The target is the YhcG N-terminal domain-containing protein from Treponema, possibly one domain of the full protein. The binder is a 69-residue minibinder built from helices.

Target sequence: MSKLYKEISSILRTARANAYKAVNFAMVTSYWSVGQIIVEDEQNGNERAEYGKTVLEELSKKLTAEFGKGFDESNLCYMRLFCQTYKNCDSLRPELTWTHYRLLLRAKDETARNWYMNEAAKNTADICKILSGRM

Starting binder sequence: MRELREFLRRKGVPPHMIEQLVRILRDELELAPPGEQEQHMQMAASFASIITGIPADELLEMFRRVRDS

Computed backbone of the complex, before any changes:
Amino acid sequence: MSKLYKEISSILRTARANAYKAVNFAMVTSYWSVGQIIVEDEQNGNERAEYGKTVLEELSKKLTAEFGKGFDESNLCYMRLFCQTYKNCDSLRPELTWTHYRLLLRAKDETARNWYMNEAAKNTADICKILSGRM
Amino acid sequence: MRELREFLRRKGVPPHMIEQLVRILRDELELAPPGEQEQHMQMAASFASIITGIPADELLEMFRRVRDS
Repeated sequence: MSKLYKEISSILRTARANAYKAVNFAMVTSYWSVGQIIVEDEQNGNERAEYGKTVLEELSKKLTAEFGKGFDESNLCYMRLFCQTYKNCDSLRPELTWTHYRLLLRAKDETARNWYMNEAAKNTADICKILSGRM
Repeated sequence: MRELREFLRRKGVPPHMIEQLVRILRDELELAPPGEQEQHMQMAASFASIITGIPADELLEMFRRVRDS
């Protein structure tokens, strides 16, 4: 009975953890896709001198009204940079949250960012301290 | 966090989702550089709103109360 309970409980706890990762990953990839749309729109209309500022301000106002202040101009800029930095969403790690990626985007170069990304996937607590404050 | 758990329970959020949201808020507050906690709470509230259907402003107000307590 105890062994049977432990085996079944392990399966169900794993399913719960996977559900969390799946929801988080869906949101991260959605933010990447938002960035892709912004980048593609900019490429089609980049002849305007004020394109990036005015468009993001207007977009932020509309998105904030519907989805909340998490879509402020700063976060939209990060989503744009996210897509520009990670050109293929297949390289995204399901263990990492949007906040992890926002911090990774502050890294100086691709080699450092990739190293921190791999370490964060292994041990998220330590890397968050390093990325957020140069512990 | 007890107030947040109680609020979410009253809204009908399943217990496992409640713990996920509590973890998200805790992580955002720990990760946020000084002076950026408000922006990080706003991101968490918008995320939680999308997955729960609770209005983002309602969630943000609850998150602010948790931070201040």

How does the starting design sit? The second and third helices of the binder, and the loop between them, cover a face made of several target helices and the loop around the target's G68 to D72. Binder I24 rests on target Y20, and E28 hydrogen-bonds to T99. From the connecting loop, E36 forms a salt bridge with R106. On helix 3, F47 lies against V23 and M27, S46 hydrogen-bonds to the backbone of F67 and G70, and I50 meets F67 and F71. On helix 4, R64 sits near K69, a residue of like charge.

The structures and the changes in binding described here are all computed, not measured, and whether any of these designs really binds is unknown. At each step, replacements are made in the best design so far, the parent sequence.

Step 1: E36Q, I50E and I51V

In a hypothetical where the parent sequence acquires E36Q in the loop with I50E and I51V on helix 3, which direction would binding move?

Result: Downward, most likely; the prediction is plainly worse, and the parent sequence stays. E36 has its salt bridge with target R106, I50 lies against F67 and F71, and I51 only grazes V23. The variant's pose is too uncertain to show new contacts. A likely reason is that I50E puts a charge where an oily side chain met two aromatic rings, but the three replacements are not separated.

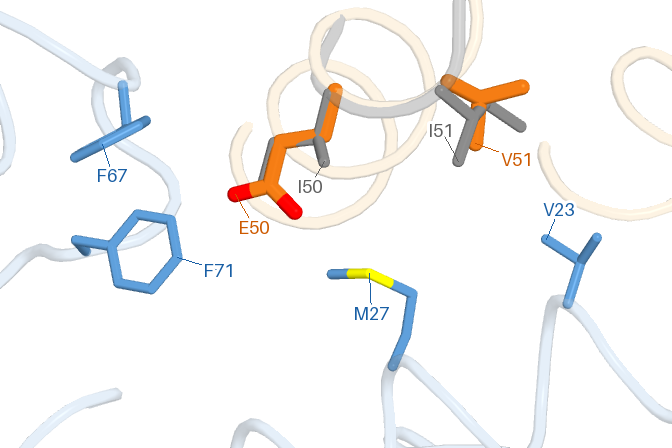
Replacements I50E and I51V laid onto the earlier design's pose, with old side chains gray, new ones orange and the target's V23, M27, F67 and F71 blue. Only one of the repeated predictions is pictured each time, with dashes for its possible hydrogen bonds; the description keeps to bonds found in a majority of the models.

Step 2: E28Q and L31Y

Good or bad for binding: E28Q with L31Y, both on helix 2?

Result: Neither good nor bad, by prediction, so the parent sequence is kept. E28 gives up its hydrogen bond to target T99, and Q28 merely brushes that residue. L31 touches T99 and C128; Y31 keeps only C128. The pose shifts, costing E36 its salt bridge with R106 while R23 gains a hydrogen bond to the backbone of E95. Gains and losses may roughly cancel.

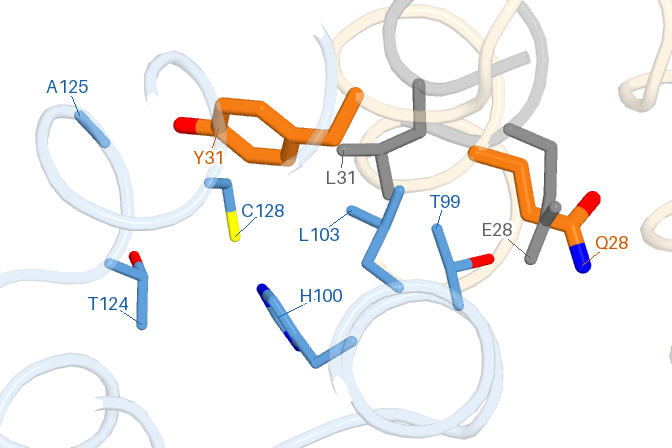
Replacements L31Y and E28Q beside the target's T99, H100, L103, T124, A125 and C128.

Step 3: I51K and R64K

Choose one label for I51K on helix 3 plus R64K on helix 4: beneficial, detrimental, or neutral.

Result: Detrimental, by a plain margin in the prediction; the parent sequence does not change. I51 makes slight contact with target V23, and R64 sits near the like-charged K69. No reliable contacts can be read for either lysine. R64K keeps the positive charge, so the awkward pairing with K69 is probably not relieved, while I51K adds a new charge near an oily residue. Either could contribute.

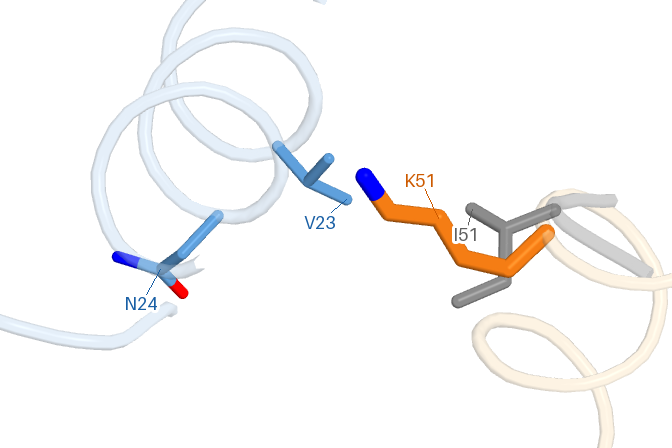
Replacement I51K laid onto the earlier design's pose, near the target's V23 and N24.

Step 4: E36A and I51V

In a hypothetical where the parent sequence acquires E36A in the loop and I51V on helix 3, which direction would binding move?

Result: Downward, most likely, and plainly so; the parent sequence stands. E36 holds a salt bridge with target R106, which alanine, having no charge, cannot make. That loss is the likeliest reason, though I51V comes along too and the variant's placement is uncertain.

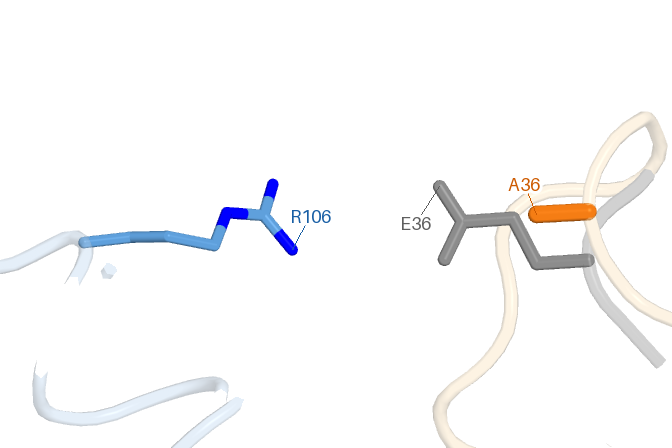
Replacement E36A beside the target's R106.

Step 5: E28Q and S46W

Good or bad for binding: E28Q on helix 2 with S46W on helix 3?

Result: Bad, says the prediction, by a plain margin, and the parent sequence remains. S46 is a small residue that hydrogen-bonds to the backbone of target F67 and G70 and touches F71. The new side chains have no dependable placement. Tryptophan is probably too bulky for a spot that serine fills. E28Q also appears in step 2, where the prediction stays flat, but in different company, so its share here is unsettled.

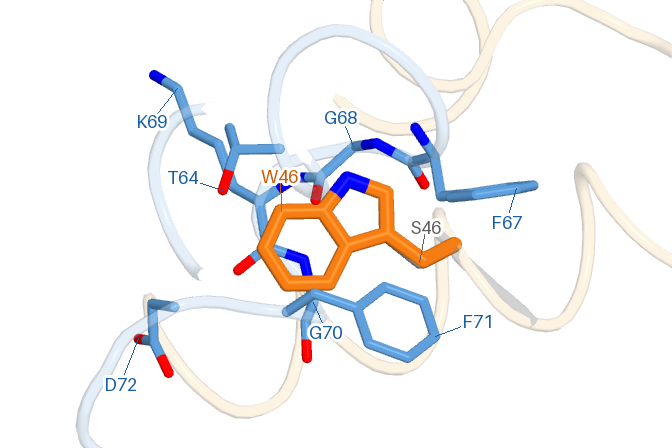
Replacement S46W laid onto the earlier design's pose, among the target's T64, F67, G68, K69, G70, F71 and D72.

Step 6: E28I and H40D

Choose one label for E28I on helix 2 with H40D on helix 3: beneficial, detrimental, or neutral.

Result: Beneficial, and by a large predicted margin; this variant becomes the parent sequence. H40 only rests against target T99, whereas D40 hydrogen-bonds to W98 and T99 and forms a salt bridge with R102. E28 loses its hydrogen bond to T99, and I28 makes only slight contact there. The pose also shifts, and Q20 gains hydrogen bonds to the backbone of K21 and V23. The new opposite-charge pairing with R102 is a plausible reason, but the two replacements are not tested apart.

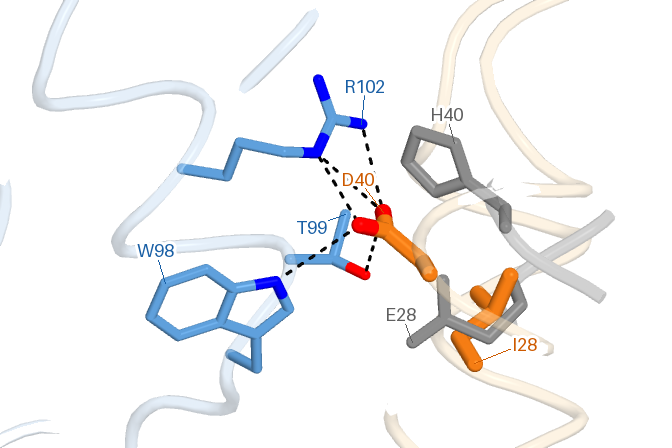
Replacements H40D and E28I beside the target's W98, T99 and R102.

Step 7: M43P and R64M

In a hypothetical where the parent sequence acquires M43P on helix 3 and R64M on helix 4, which direction would binding move?

Result: Upward, most likely, by a plain margin, and the variant is carried forward as the parent sequence. P43 keeps the backbone hydrogen bond to target Y31 and the contacts with Y31, G70, N75 and W98, losing only M79. M64 has no lasting contact with the target, but it removes a positive charge from near K69. That relief may help; which replacement matters more is unknown.

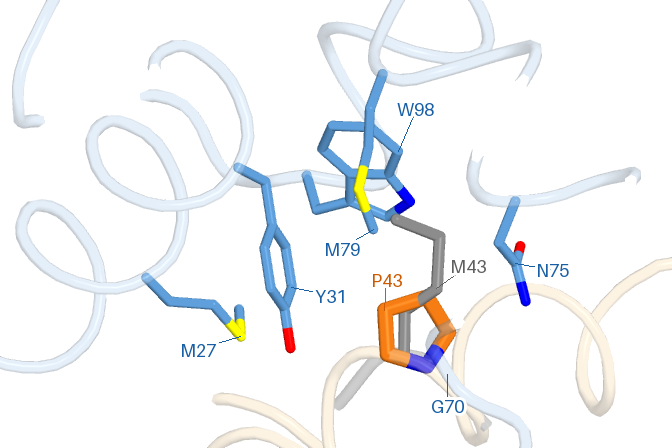
Replacement M43P among the target's M27, Y31, G70, N75, M79 and W98.

Step 8: A32T, S46Y and A56G

Good or bad for binding: A32T in the loop, S46Y on helix 3 and A56G on helix 4?

Result: Bad, and by a large predicted margin; the parent sequence is unchanged. S46 again supplies hydrogen bonds to the backbone of target F67 and G70. A32 lightly meets T99 and R102, and A56 does the same with F67 and G68. The variant's contacts cannot be read with confidence. Tyrosine's bulk at position 46 is a likely problem, though three replacements share the result.

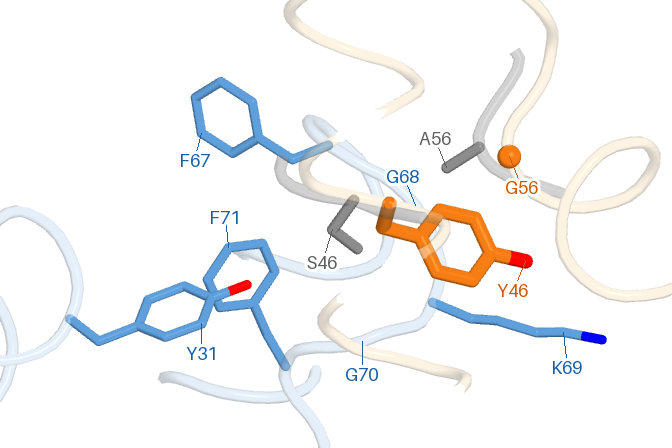
Replacements S46Y and A56G near the target's Y31, F67, G68, K69, G70 and F71.

Step 9: D27Q, P43L and I51D

Choose one label for D27Q on helix 2 with P43L and I51D on helix 3: beneficial, detrimental, or neutral.

Result: Detrimental, with a large predicted drop, so the parent sequence holds. D27 touches target T97, P43 contacts Y31, G70, N75 and W98, and I51 grazes V23. Where the new side chains settle is unclear. I51D sets a charge near an oily valine, which may be part of the reason, but nothing here singles it out.

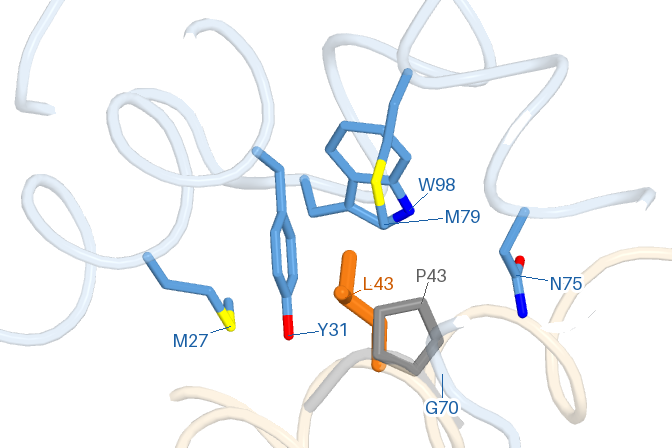
Replacement P43L laid onto the earlier design's pose, among the target's M27, Y31, G70, N75, M79 and W98.

Step 10: I24R and P33A

In a hypothetical where the parent sequence acquires I24R on helix 2 and P33A in the loop, which direction would binding move?

Result: Probably nowhere; the prediction stays flat and the parent sequence is retained. I24 lies against target V23, N24 and M27, while R24 instead hydrogen-bonds to Y20 and N24 and reaches T97. P33 touches L103; A33 touches R106. As the pose shifts, Q20 loses its hydrogen bond to the backbone of V23. Polar contacts seem to make up for the oily ones lost.

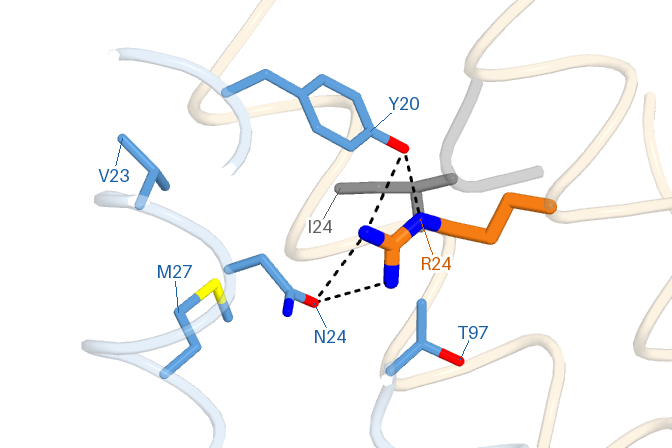
Replacement I24R near the target's Y20, V23, N24, M27 and T97.

Step 11: H16Q, L31I and A44L

Good or bad for binding: H16Q and L31I on helix 2 with A44L on helix 3?

Result: Good, by a plain predicted margin, and this variant is the new parent sequence. Q16 makes firmer contact with target Y20 than H16 does. I31 keeps H100 and adds T99. L44 now lies against M27, which A44 only grazes. A larger oily side chain beside M27 is a reasonable explanation, but the credit belongs to the trio.

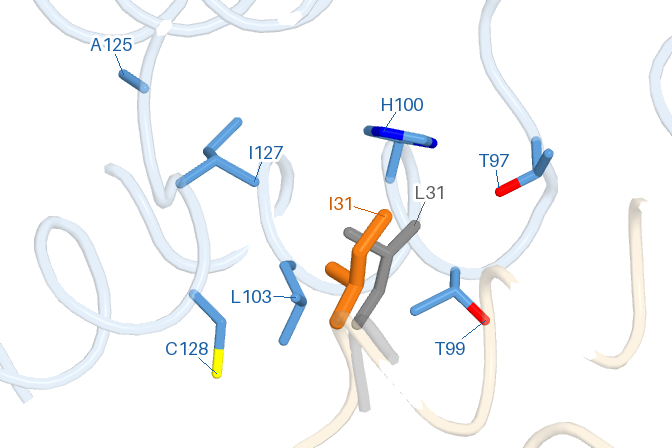
Replacement L31I among the target's T97, T99, H100, L103, A125, I127 and C128.

Step 12: L44F and F47I

Choose one label for L44F with F47I, both on helix 3: beneficial, detrimental, or neutral.

Result: Detrimental, by a large predicted margin; the parent sequence stays in place. F44 still meets target M27. F47 touches A26 and M27 and has a backbone hydrogen bond to Y31; I47 keeps M27 and touches Y31, but loses A26 and that hydrogen bond. The smaller, non-aromatic side chain may fill the site less well, yet these contacts alone do not fully explain so large a drop.

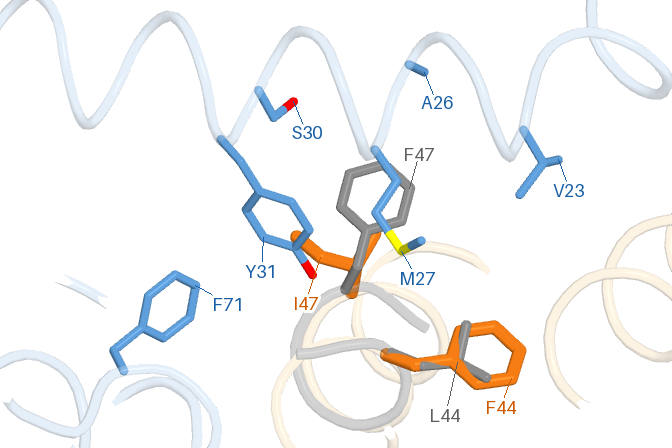
Replacements F47I and L44F among the target's V23, A26, M27, S30, Y31 and F71.

Step 13: S46L and F47L

In a hypothetical where the parent sequence acquires S46L and F47L, neighbors on helix 3, which direction would binding move?

Result: Downward, most likely, and far down; the parent sequence is not replaced. S46 hydrogen-bonds to the backbone of target F67 and G70, which leucine's side chain cannot do. F47 also gives way to a non-aromatic residue. The lost polar contact is a probable cause, but the pair shares the blame, and the new pose is uncertain.

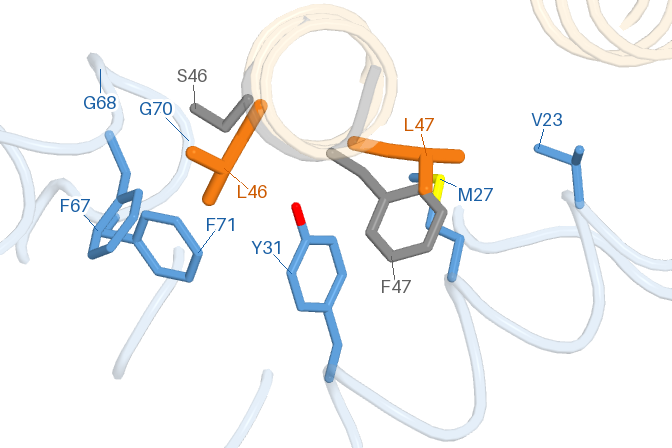
Replacements F47L and S46L laid onto the earlier design's pose, near the target's V23, M27, Y31, F67, G68, G70 and F71.

Step 14: Q20M and F47H

Good or bad for binding: Q20M on helix 2 with F47H on helix 3?

Result: Bad, with a large predicted loss, and the parent sequence carries on. Q20 hydrogen-bonds to the backbone of target Y20 and V23, and methionine's side chain is a poor substitute for that. F47 sits against A26 and M27, where histidine is more polar. Both changes look unfavorable, and no confident contacts exist to weigh one against the other.

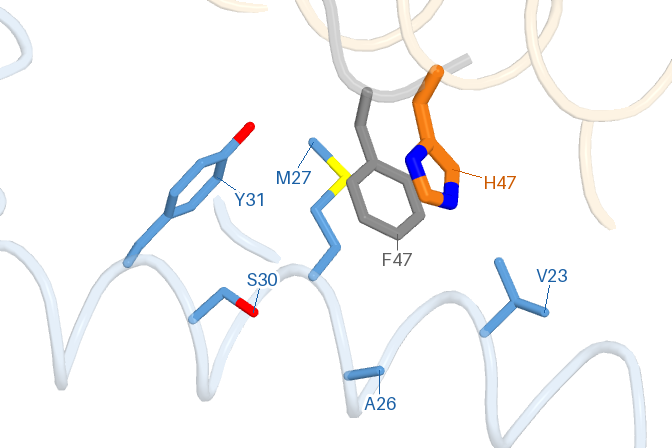
Replacement F47H among the target's V23, A26, M27, S30 and Y31.

Step 15: E36D, D40E and F47W

Choose one label for E36D in the loop with D40E and F47W on helix 3: beneficial, detrimental, or neutral.

Result: Detrimental, and heavily so in the prediction; the parent sequence survives. E36 forms salt bridges with target R102 and R106, and D40 forms one with R102. Both replacements keep the negative charge but change the side chain's length, while F47W enlarges the ring system beside A26 and M27. Size, rather than charge, is the likely trouble, at a position the uncertain pose cannot reveal.

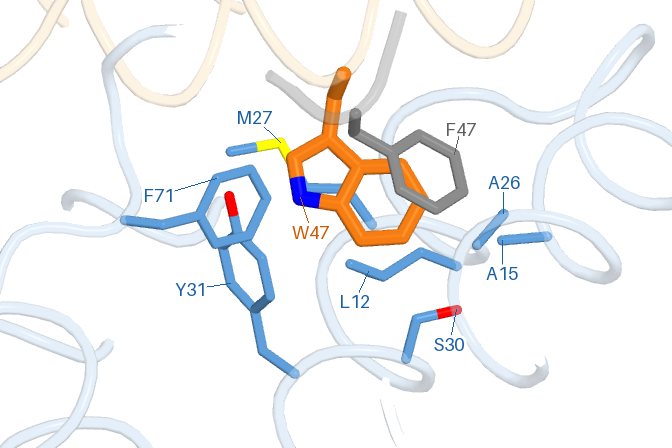
Replacement F47W among the target's L12, A15, A26, M27, S30, Y31 and F71.

Step 16: Q39I and F47A

In a hypothetical where the parent sequence acquires Q39I and F47A, both on helix 3, which direction would binding move?

Result: Downward, most likely, by a large margin, leaving the parent sequence as it is. Q39 touches target R102, and F47 touches A26 and M27. Alanine is much smaller than phenylalanine and probably leaves space unfilled, though Q39I may add to the loss and the variant's pose is unreliable.

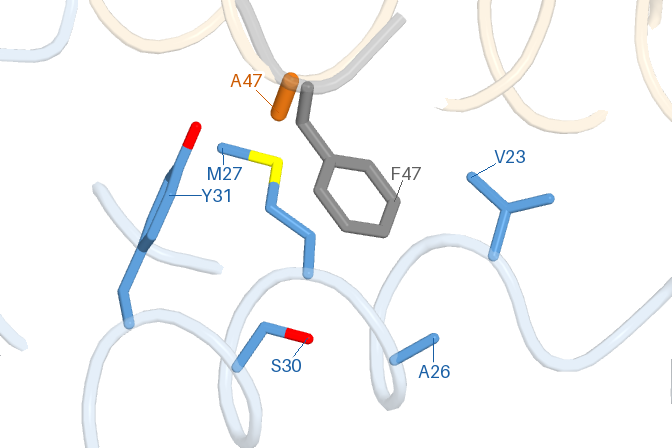
Replacement F47A laid onto the earlier design's pose, near the target's V23, A26, M27, S30 and Y31.

Which design is best overall? It is the parent sequence set at step 11, carrying H16Q, E28I, L31I, H40D, M43P, A44L and R64M. It is predicted to bind far better than the starting design.

Final binder sequence: MRELREFLRRKGVPPQMIEQLVRILRDILEIAPPGEQEQDMQPLASFASIITGIPADELLEMFMRVRDS

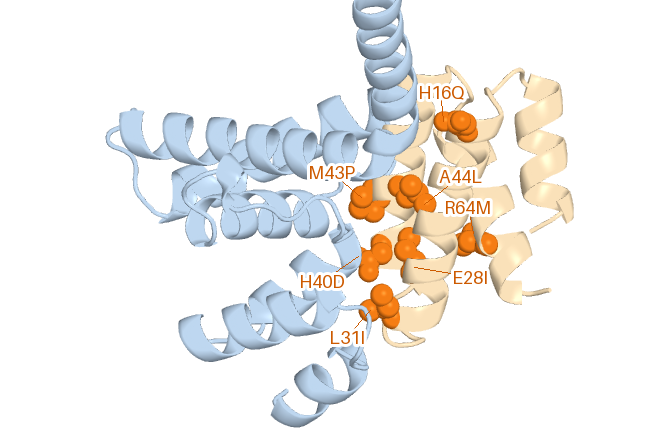
The whole final complex, with the target pale blue, the binder pale orange and the side chains that differ from the start shown as orange spheres.

What does this target want from a binder?

The predictions favor an aromatic phenylalanine at 47, against target A26 and M27. Isoleucine, leucine, histidine, tryptophan and alanine all accompany large predicted losses there, though always alongside another replacement. They favor a small, polar serine at 46, beside F67, G70 and F71; tryptophan, tyrosine and leucine all appear in losing combinations.

Near R102 and R106, they favor negative charge: aspartate at 40 and glutamate at 36. Charge alone may not be enough, since swapping the two acid types belongs to a losing trio. Near K69, it seems wise to avoid another positive charge, although R64M is never tested alone.

Oily side chains suit position 50, by F67, and position 44, by M27. Proline at 43 and glutamine at 20 are also worth keeping, with less certainty. Position 24 looks more tolerant, as isoleucine and arginine give similar predictions. At 51, valine, lysine and aspartate occur only in losing combinations, so isoleucine is the cautious choice.